# Nanobody mutations against a CPCC domain protein

The target is a cysteine-rich CPCC domain-containing protein from Bacillaceae.

Target sequence: MKTYMCPVCGYDGLEEEAYDNNFNPSYEICSCCRFEYGYSEDHNVDLGYIVIPNEMREAAFQLYRKQWIEEGAEVGHPEYYPKEFQEKGKVKQEMLIKQLKRLDLPLDNFTFLDYDS

Starting nanobody, numbered sequentially along the chain: QLQLVESGGGLVQAGGSLRLSCTASGRTFSMGWFRQGPGKEREFVARIYVKRGRTYYADSVKGRFTISRDNAKNTLYLQMNSLKSEDTAVYYCAANVRLRNIESGKGVSWGKGTRVTVSS

Modelled complex:
């Protein structure tokens, strides 16, 4: 089955694209970061909106990701996330780095991450 | 195929209480209750994540209704207190075996419903 990348945490096991071409959310819940597409944008981050506008969607992903990483990158639904990627209820650091690299983000902004040199 | 069987509906006076039950035939990720009043669209009431027990409520029932679950019996409950005539509806048990928010209705299994009538 084809899978899709979570734009929040970089996990590549979503069953559907997070949003379609018309800005409709999938309502899928990422097993890794627990982001609920179509819900968490409005309820699990605070950007000053009751319902965020479409142009603020990426900012909601960024804020949620920052909060999730700062809290220790806890696995949202451990029984649905590959066991080899997690330890003690958290994403293994090497896997977290791989997931975040899929998002093509400036990783030097995440102070708790260790990079292999 | 997941099957859901509701029970506990009936006639109750305003201010009274009623407890609904729903037994699921198999494993679920999340479960919840919806309701449909006369001439109205089906609306969300409450949901619960099976493993973690986290709960969510519609504003109209918050503080009066409590969703809970007995994992051993695979049974969902809705305790309805301080009932109002506006709570009159057919109540539907809903469940999802996949990682989706059940409020969307996507991939949701539905029970056949149980009728609650609140008289004044």
């Amino acid at each position: 089955m084809k899978t899709y990348m979570c734009p929040v945490c970089g996990y590549d096991g979503l069953e559907e694209e997070a949003y379609d071409n018309n800005f409709n959310p999938s309502y899928e819940i990422c097993s890794c970061c627990r982001f609920e597409y179509g819900y968490s944008e409005d309820h699990n981050v605070d950007l000053g909106y009751i319902v965020i506008p479409n142009e603020m969607r990426e900012a909601a992903f960024q804020l949620y990701r920052k909060q999730w990483i700062e809290e220790g990158a806890e696995v949202g639904h451990p029984e649905y996330y590959p066991k080899e990627f997690q330890e003690k209820g958290k994403v293994k650091q090497e896997m977290l780095i791989k997931q975040l690299k899929r998002l093509d983000l400036p990783l030097d902004n995440f102070t708790f991450l260790d990079y292999d040199s | 195929q997941l099957q859901l069987v509701e029970s506990g509906g009936g006639l109750v006076q305003a201010g009274g209480s009623l407890r609904l039950s729903c037994t699921a035939s198999g494993r679920t990720f999340s479960m919840g209750w919806f309701r449909q009043g006369p001439g109205k669209e089906r609306e969300f009431v409450a949901r619960i994540y099976v493993k973690r027990g986290r709960t969510y409520y519609a504003d109209s029932v918050k503080g009066r209704f409590t969703i809970s679950r007995d994992n051993a019996k695979n049974t969902l409950y809705l305790q309805m207190n301080s009932l109002k005539s506006e709570d009159t509806a057919v109540y539907y048990c809903a469940a999802n075996v996949r990682l989706r928010n059940i409020e969307s209705g996507k991939g949701v299994s539905w029970g056949k419903g149980t009728r609650v009538t609140v008289s004044s």

Nothing here is measured in the lab: both the structures and the binding effects are computational predictions.

## Round 1: Tyr49Leu and Ser104Glu

What happens with a leucine in the binder's CDR2 loop and an acid in its CDR3 loop? The starting design, our baseline, has no reliable pose from which to read contacts.

The pair is predicted to weaken binding. Its pose is also uncertain, so the cause is unclear.

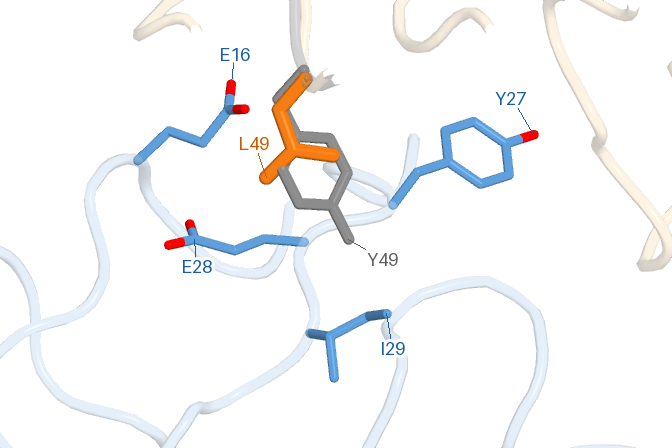
Tyr49Leu overlaid near target Glu16, Tyr27, Glu28 and Ile29, with the old side chain gray, the new one orange and the target blue. Each close-up shows one of several predicted models, with close polar atoms joined by dashes; some don't hold up in repeat predictions, and the text doesn't count them.

## Round 2: Arg98Lys and Lys106Asn

Does it matter if CDR3 swaps one basic side chain for another and gives up a positive charge?

The prediction is essentially unchanged. The binder still has no dependable placement, and the baseline stays.

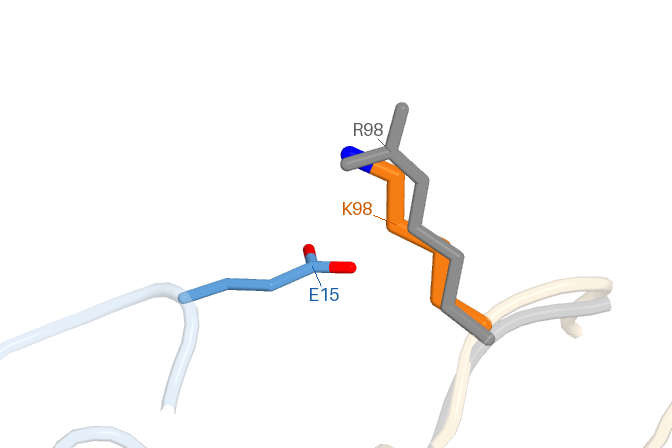
Arg98Lys beside target Glu15.

## Round 3: Ser104Pro and Lys106Gly

How does CDR3 respond to a rigid proline and a flexible glycine?

This variant scores below the baseline. Both mutations could alter the loop's shape, but there is no trustworthy pose to check.

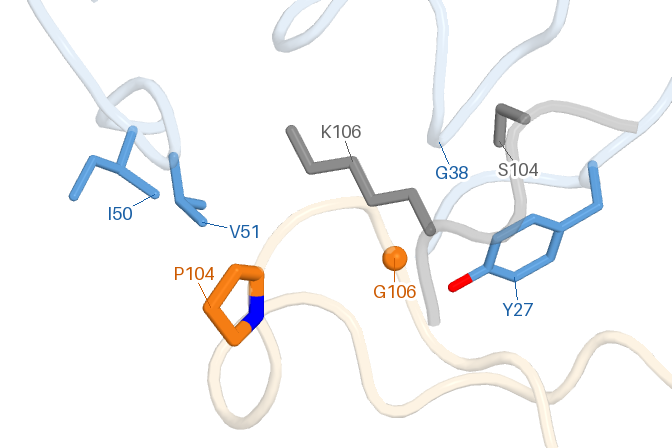
Ser104Pro and Lys106Gly overlaid near target Tyr27, Gly38, Ile50 and Val51.

## Round 4: Tyr56Leu and Leu99Val

What about smaller hydrophobic side chains, one at the edge of CDR2 and one in CDR3?

The result is expected to be a weaker binder. With neither design placed reliably, contacts cannot say why.

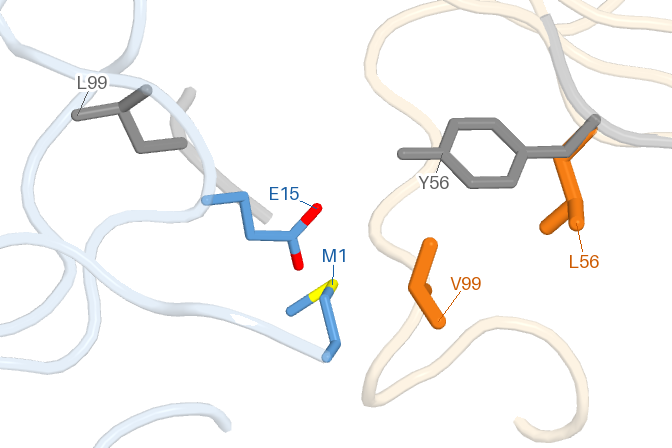
Tyr56Leu and Leu99Val overlaid, with target Met1 and Glu15.

## Round 5: Arg52Asp and Asn101Arg

What if CDR2 reverses a charge while CDR3 takes on an arginine? Neither old residue has known contacts.

The pair is predicted to strengthen binding greatly and becomes the baseline, now with a well-defined pose. Binder Arg101 makes a backbone-to-backbone hydrogen bond with the target's strand residue Tyr27 and also bonds to the backbone of target Tyr37. It lies against target Tyr27, Ile29, Glu36, Gly38 and Tyr39. Asp52 has no consistent partner here, but either mutation could be responsible.

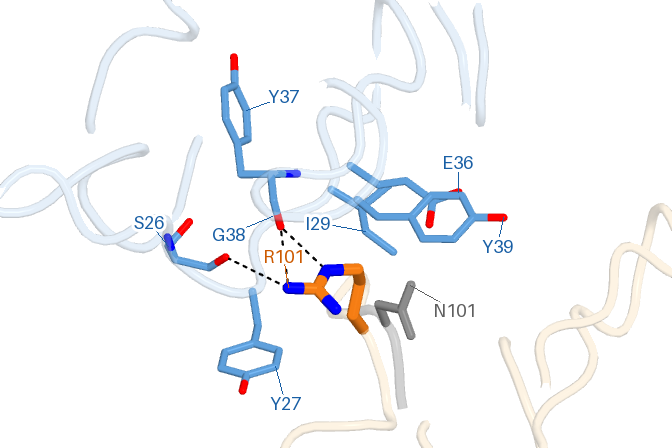
Asn101Arg among target Tyr27, Ile29, Glu36, Tyr37 and Tyr39.

## Round 6: Tyr49Gly, Asp52Met and Arg54Lys

Binder Tyr49 rests on target Ile29 and Glu36, hydrogen bonding to the latter. Arg54 forms a salt bridge with that glutamate while lying against target Arg34, and Asp52 is unpaired. What does changing all three do?

The variant comes out far behind in the prediction, and its pose is no longer reliable. Glycine cannot replace the tyrosine's ring or hydroxyl, which is one plausible cause.

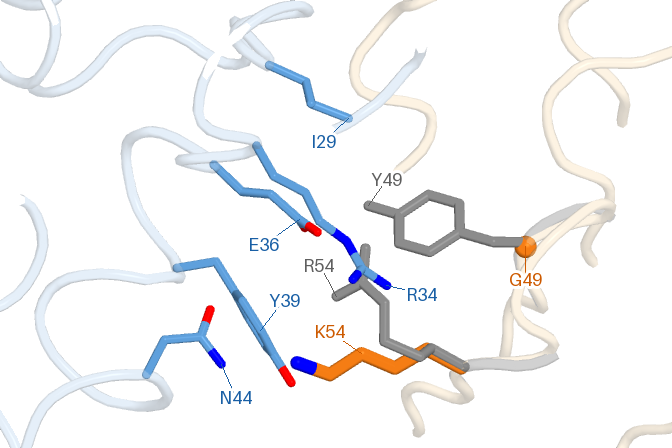
Tyr49Gly and Arg54Lys overlaid near target Ile29, Arg34 and Glu36.

## Round 7: Arg98Lys and Arg101Asn

Binder Arg98 only grazes target Glu15, while Arg101 spreads over target Tyr27, Ile29 and their neighbors. How do shorter side chains fare?

They score above the baseline, and both are carried forward. Lys98 forms a salt bridge with Glu15, and Asn101 keeps the backbone bond to Tyr27 while hydrogen bonding to target Glu36.

Elsewhere, binder Leu99 gains a backbone bond to Ile29 and Lys106 a salt bridge to target Glu16, though Arg54's bridge to Glu36 is among the losses. The benefit may come from the loop settling differently as a whole.

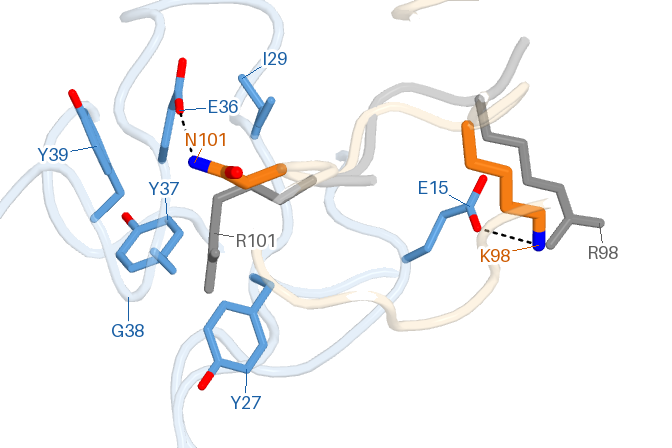
Arg98Lys and Arg101Asn with target Glu15, Tyr27, Ile29 and Glu36.

## Round 8: Arg47Tyr and Tyr49Glu

Target Glu36 takes a salt bridge from binder Arg47 and a hydrogen bond from Tyr49, which also touches target Ile29. What follows when both partners change?

Binding is predicted to weaken sharply, and no clear pose emerges. Removing a positive charge and adding a negative one near Glu36 probably turns attraction into repulsion.

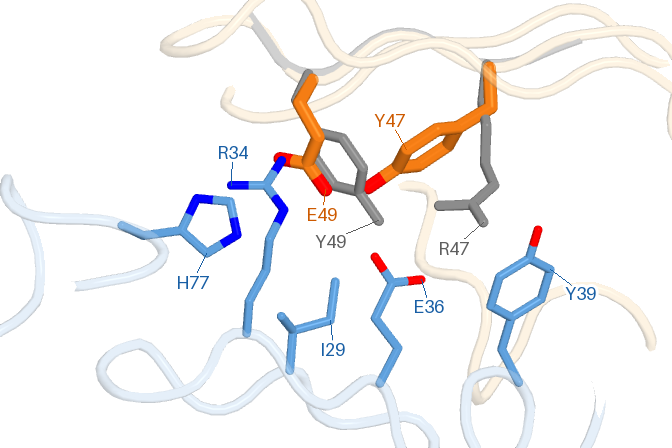
Arg47Tyr and Tyr49Glu overlaid near target Ile29, Glu36 and His77.

## Round 9: Arg47Gly and Arg54Phe

Binder Arg47 pairs with target Glu36, whereas Arg54 sits against the like charge of target Arg34. What is the net effect of replacing both?

The design scores far below the baseline and cannot be placed with confidence. Any relief from repulsion seems outweighed, perhaps by the lost salt bridge.

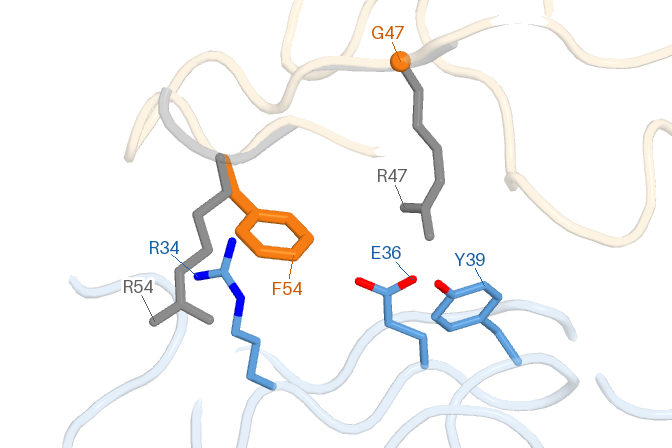
Arg47Gly and Arg54Phe overlaid near target Arg34, Glu36 and Tyr39.

## Round 10: Asp52Arg and Ser104Gly

In the current baseline, binder Asp52 has a salt bridge to target Arg34, and Ser104 leans on target Tyr27. How do arginine and glycine compare?

This is expected to be a much weaker binder, with an uncertain pose. An arginine at 52 would probably repel Arg34, though the glycine may contribute too.

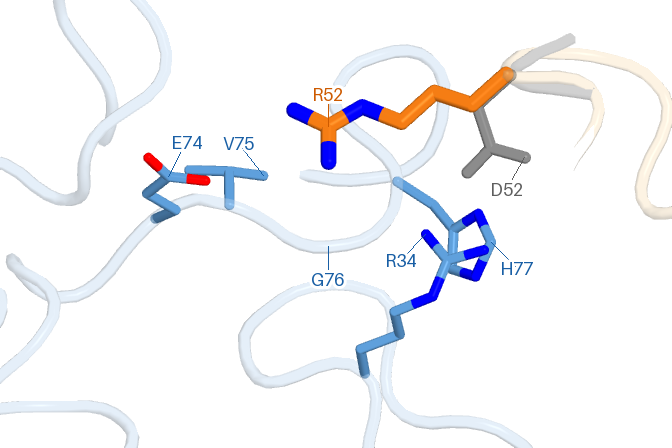
Asp52Arg overlaid near target Arg34, Gly76 and His77.

## Round 11: Tyr49Gly and Asp52Arg

What if the same reversal opposite target Arg34 comes with removal of the Tyr49 side chain, the binder's contact with target Ile29 and Glu36?

It too falls far behind in the prediction, without a settled pose. Both mutations have appeared in other poor combinations, but neither has been tested alone.

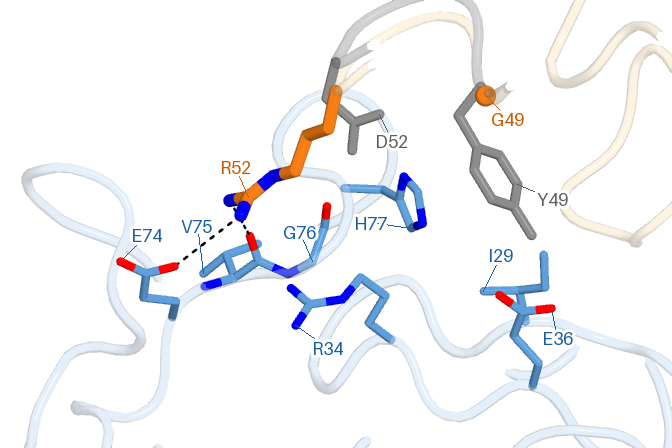
Tyr49Gly and Asp52Arg with target Ile29, Arg34, Glu36 and His77.

## Round 12: Arg47Tyr, Arg54Tyr and Leu99Tyr

Binder Arg47 and Arg54 meet target Glu36 and Arg34, respectively. Leu99 bonds to the backbone of target Ile29 and nestles against Ser31 and Tyr80. What do three tyrosines do here?

They are predicted to weaken binding greatly, and the pose shifts. Tyr47 and Tyr54 find no lasting partners, while Tyr99 lies on target Tyr27 and Glu28 and hydrogen bonds to Glu16. Binder Asp52 loses its salt bridge. The ring at 99 may be too bulky for the leucine's site.

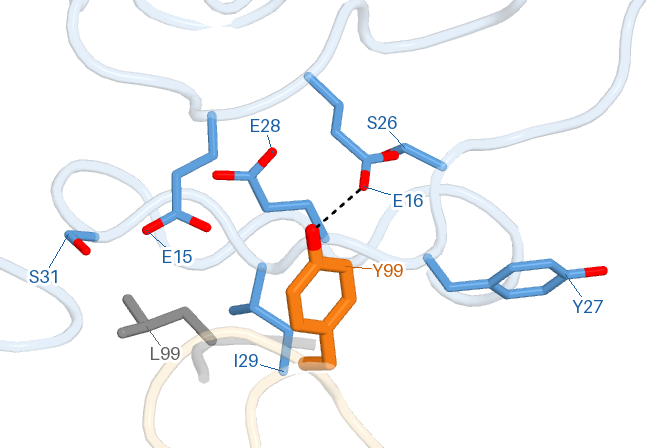
Leu99Tyr with target Glu16, Tyr27, Glu28 and Ile29.

## Round 13: Arg47Lys and Leu99Val

How do conservative swaps affect binder Arg47's bridge to target Glu36 and Leu99's fit against target Ser31 and Tyr80?

The variant scores far below the baseline. Lys47 hardly reaches Glu36. Val99 keeps the backbone bond and touches target Ile29 and Tyr80, but no longer Ser31. Shorter reach at either position could explain the drop.

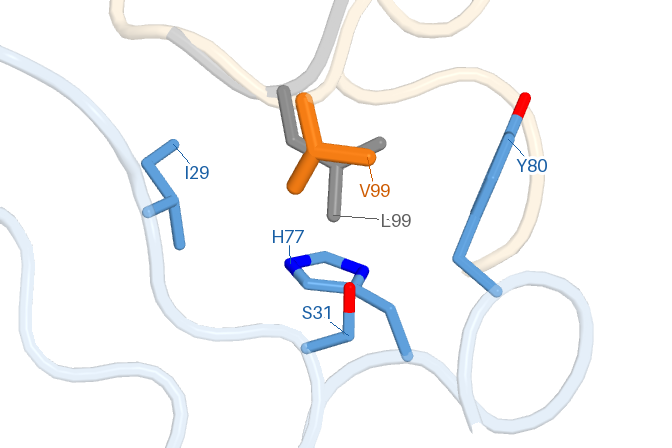
Leu99Val with target Ile29, Ser31, His77 and Tyr80.

## Round 14: Arg47Ser and Arg100Thr

Binder Arg47 pairs with target Glu36, and Arg100 pairs with target Glu16 while resting on Tyr27. What happens with small polar residues instead?

A much weaker binder is expected, and its placement is unresolved. Giving up both salt bridges without compensation is a likely reason.

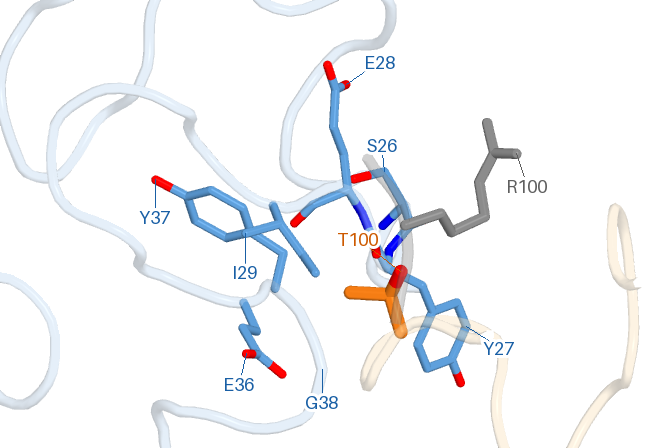
Arg100Thr overlaid near target Ser26, Tyr27 and Glu28.

## Round 15: Ser104Gly and Lys106Arg

Binder Ser104 touches target Tyr27, and Lys106 bridges to target Glu16. What comes of trimming one and enlarging the other?

The pair lands far behind in the prediction, with no reliable pose. Charge is preserved, so a looser loop or arginine's shape may be the cause.

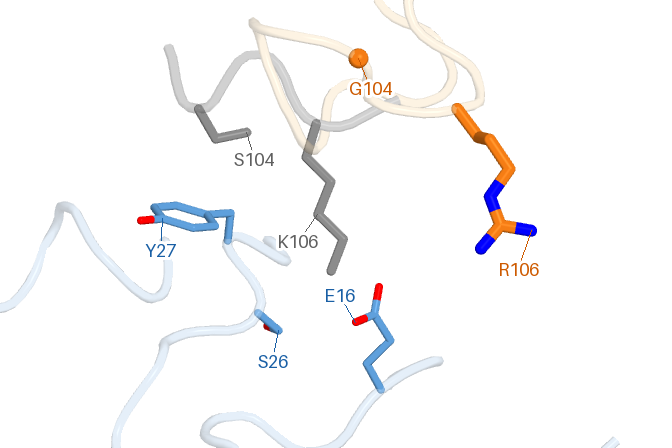
Ser104Gly and Lys106Arg overlaid near target Glu16, Ser26 and Tyr27.

## Round 16: Tyr49His, Asp52Tyr and Arg100Asn

Binder Tyr49 hydrogen bonds to target Glu36, while Asp52 and Arg100 pair with target Arg34 and Glu16. How do largely neutral replacements perform?

Predicted binding weakens steeply, and the pose becomes uncertain. The missing charge pairs could account for it, though histidine's part is unknown.

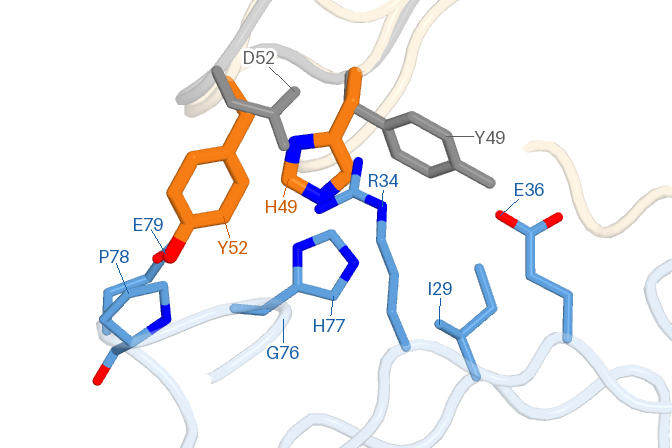
Tyr49His and Asp52Tyr overlaid near target Ile29, Arg34, Glu36 and His77.

## Round 17: Tyr49Trp, Arg54Asp and Arg100Ile

Binder Tyr49, Arg54 and Arg100 face target Glu36, Arg34 and Glu16, respectively. What do a larger ring, an acid and a branched hydrophobe bring?

Together they score far below the baseline, leaving no dependable pose. An acid near Arg34 looks sensible, but any benefit may be masked by tryptophan's bulk or the change at 100.

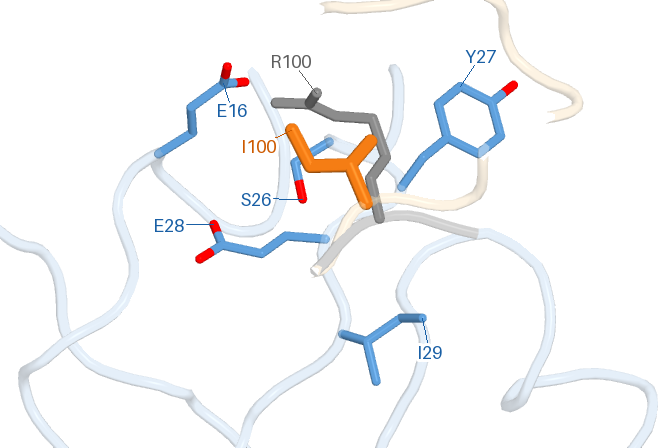
Arg100Ile with target Glu16, Tyr27 and Glu28.

## Round 18: Lys51Gly, Lys98Arg and Asn101Ser

Binder Lys51 lies against target Glu79, Lys98 pairs with target Glu15, and Asn101 bonds to target Tyr27 and Glu36. How much do these side chains matter?

The variant is expected to be a far weaker binder. Arg98 keeps the salt bridge and Ser101 the backbone bond, but serine misses Glu36 and Gly51 has no steady partner. Those losses are the likelier causes.

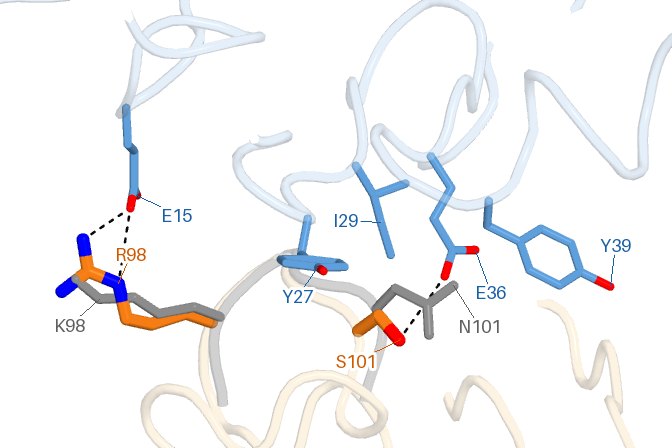
Lys98Arg and Asn101Ser with target Glu15, Tyr27 and Glu36.

## Round 19: Arg47Lys, Arg100Phe and Asn101Arg

Binder Arg47 and Asn101 share target Glu36, while Arg100 contacts target Glu16 and Tyr27. What happens when the charges are rearranged and a ring is added?

This combination comes out ahead in the prediction and becomes the baseline. Lys47 again only brushes Glu36, but Arg101 now supplies that salt bridge, keeps the backbone bond and covers target Tyr27, Ile29 and Tyr39. Phe100 lies along target Glu15, Glu16 and Glu28. Binder Lys106 gains a bond to the backbone of target Ser26, while Tyr56 loses touch with target Tyr39.

Arg101 plausibly takes over Arg47's job, which would explain why Lys47 fits here but accompanies a large drop in round 13.

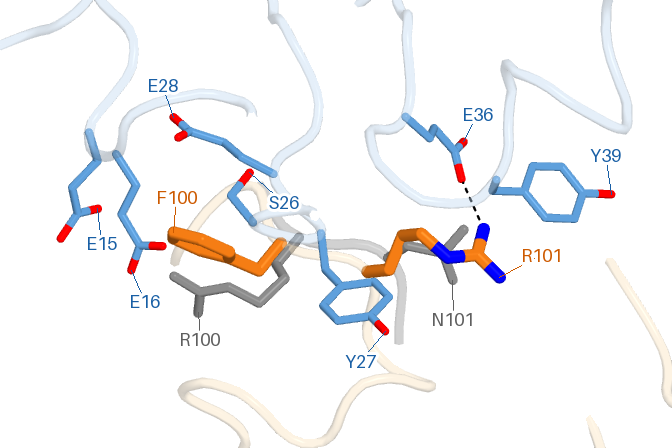
Arg100Phe and Asn101Arg with target Glu15, Glu16, Tyr27, Glu28 and Glu36.

## What this target wants from a binder

The best design overall comes from round 19. It carries Arg47Lys, Arg52Asp, Arg98Lys, Arg100Phe and Asn101Arg, has a confidently modelled interface, and is predicted to bind far more strongly than the start.

Final sequence: QLQLVESGGGLVQAGGSLRLSCTASGRTFSMGWFRQGPGKEREFVAKIYVKDGRTYYADSVKGRFTISRDNAKNTLYLQMNSLKSEDTAVYYCAANVKLFRIESGKGVSWGKGTRVTVSS

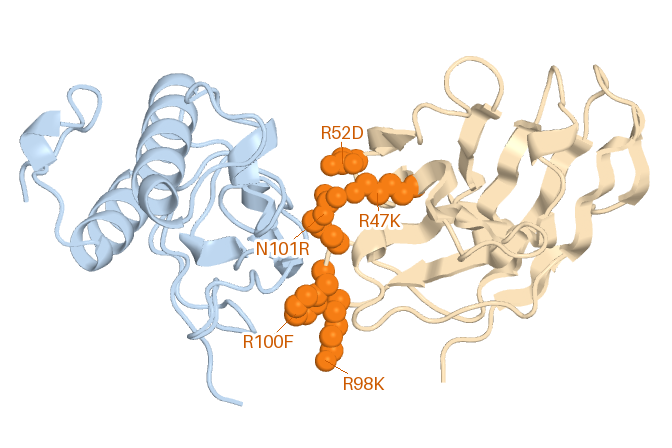
The final complex, with the target pale blue, the binder pale orange and side chains that differ from the start as orange spheres.

The predictions favor a CDR3 whose backbone, at 99 and 101, pairs with the target strand at Ile29 and Tyr27. Around it, they favor complementary charges: binder Lys98 for target Glu15, Lys106 for Glu16, Asp52 for Arg34, and an arginine at 47 or 101 that reaches Glu36.

Packing completes the modelled interface. Binder Phe29, Tyr49 and Leu99 cover the target patch of Ile29, His77 and Tyr80. Binder Ser104 sits on target Tyr27 and Lys51 on target Glu79, and phenylalanine suits position 100 when Arg101 is beside it.

The predictions disfavor leaving target Glu36 without a salt bridge, removing the acid at binder position 52, replacing Tyr49 or Leu99, and putting glycine at contact positions. Every round changes several residues, so these preferences are best read as belonging to combinations.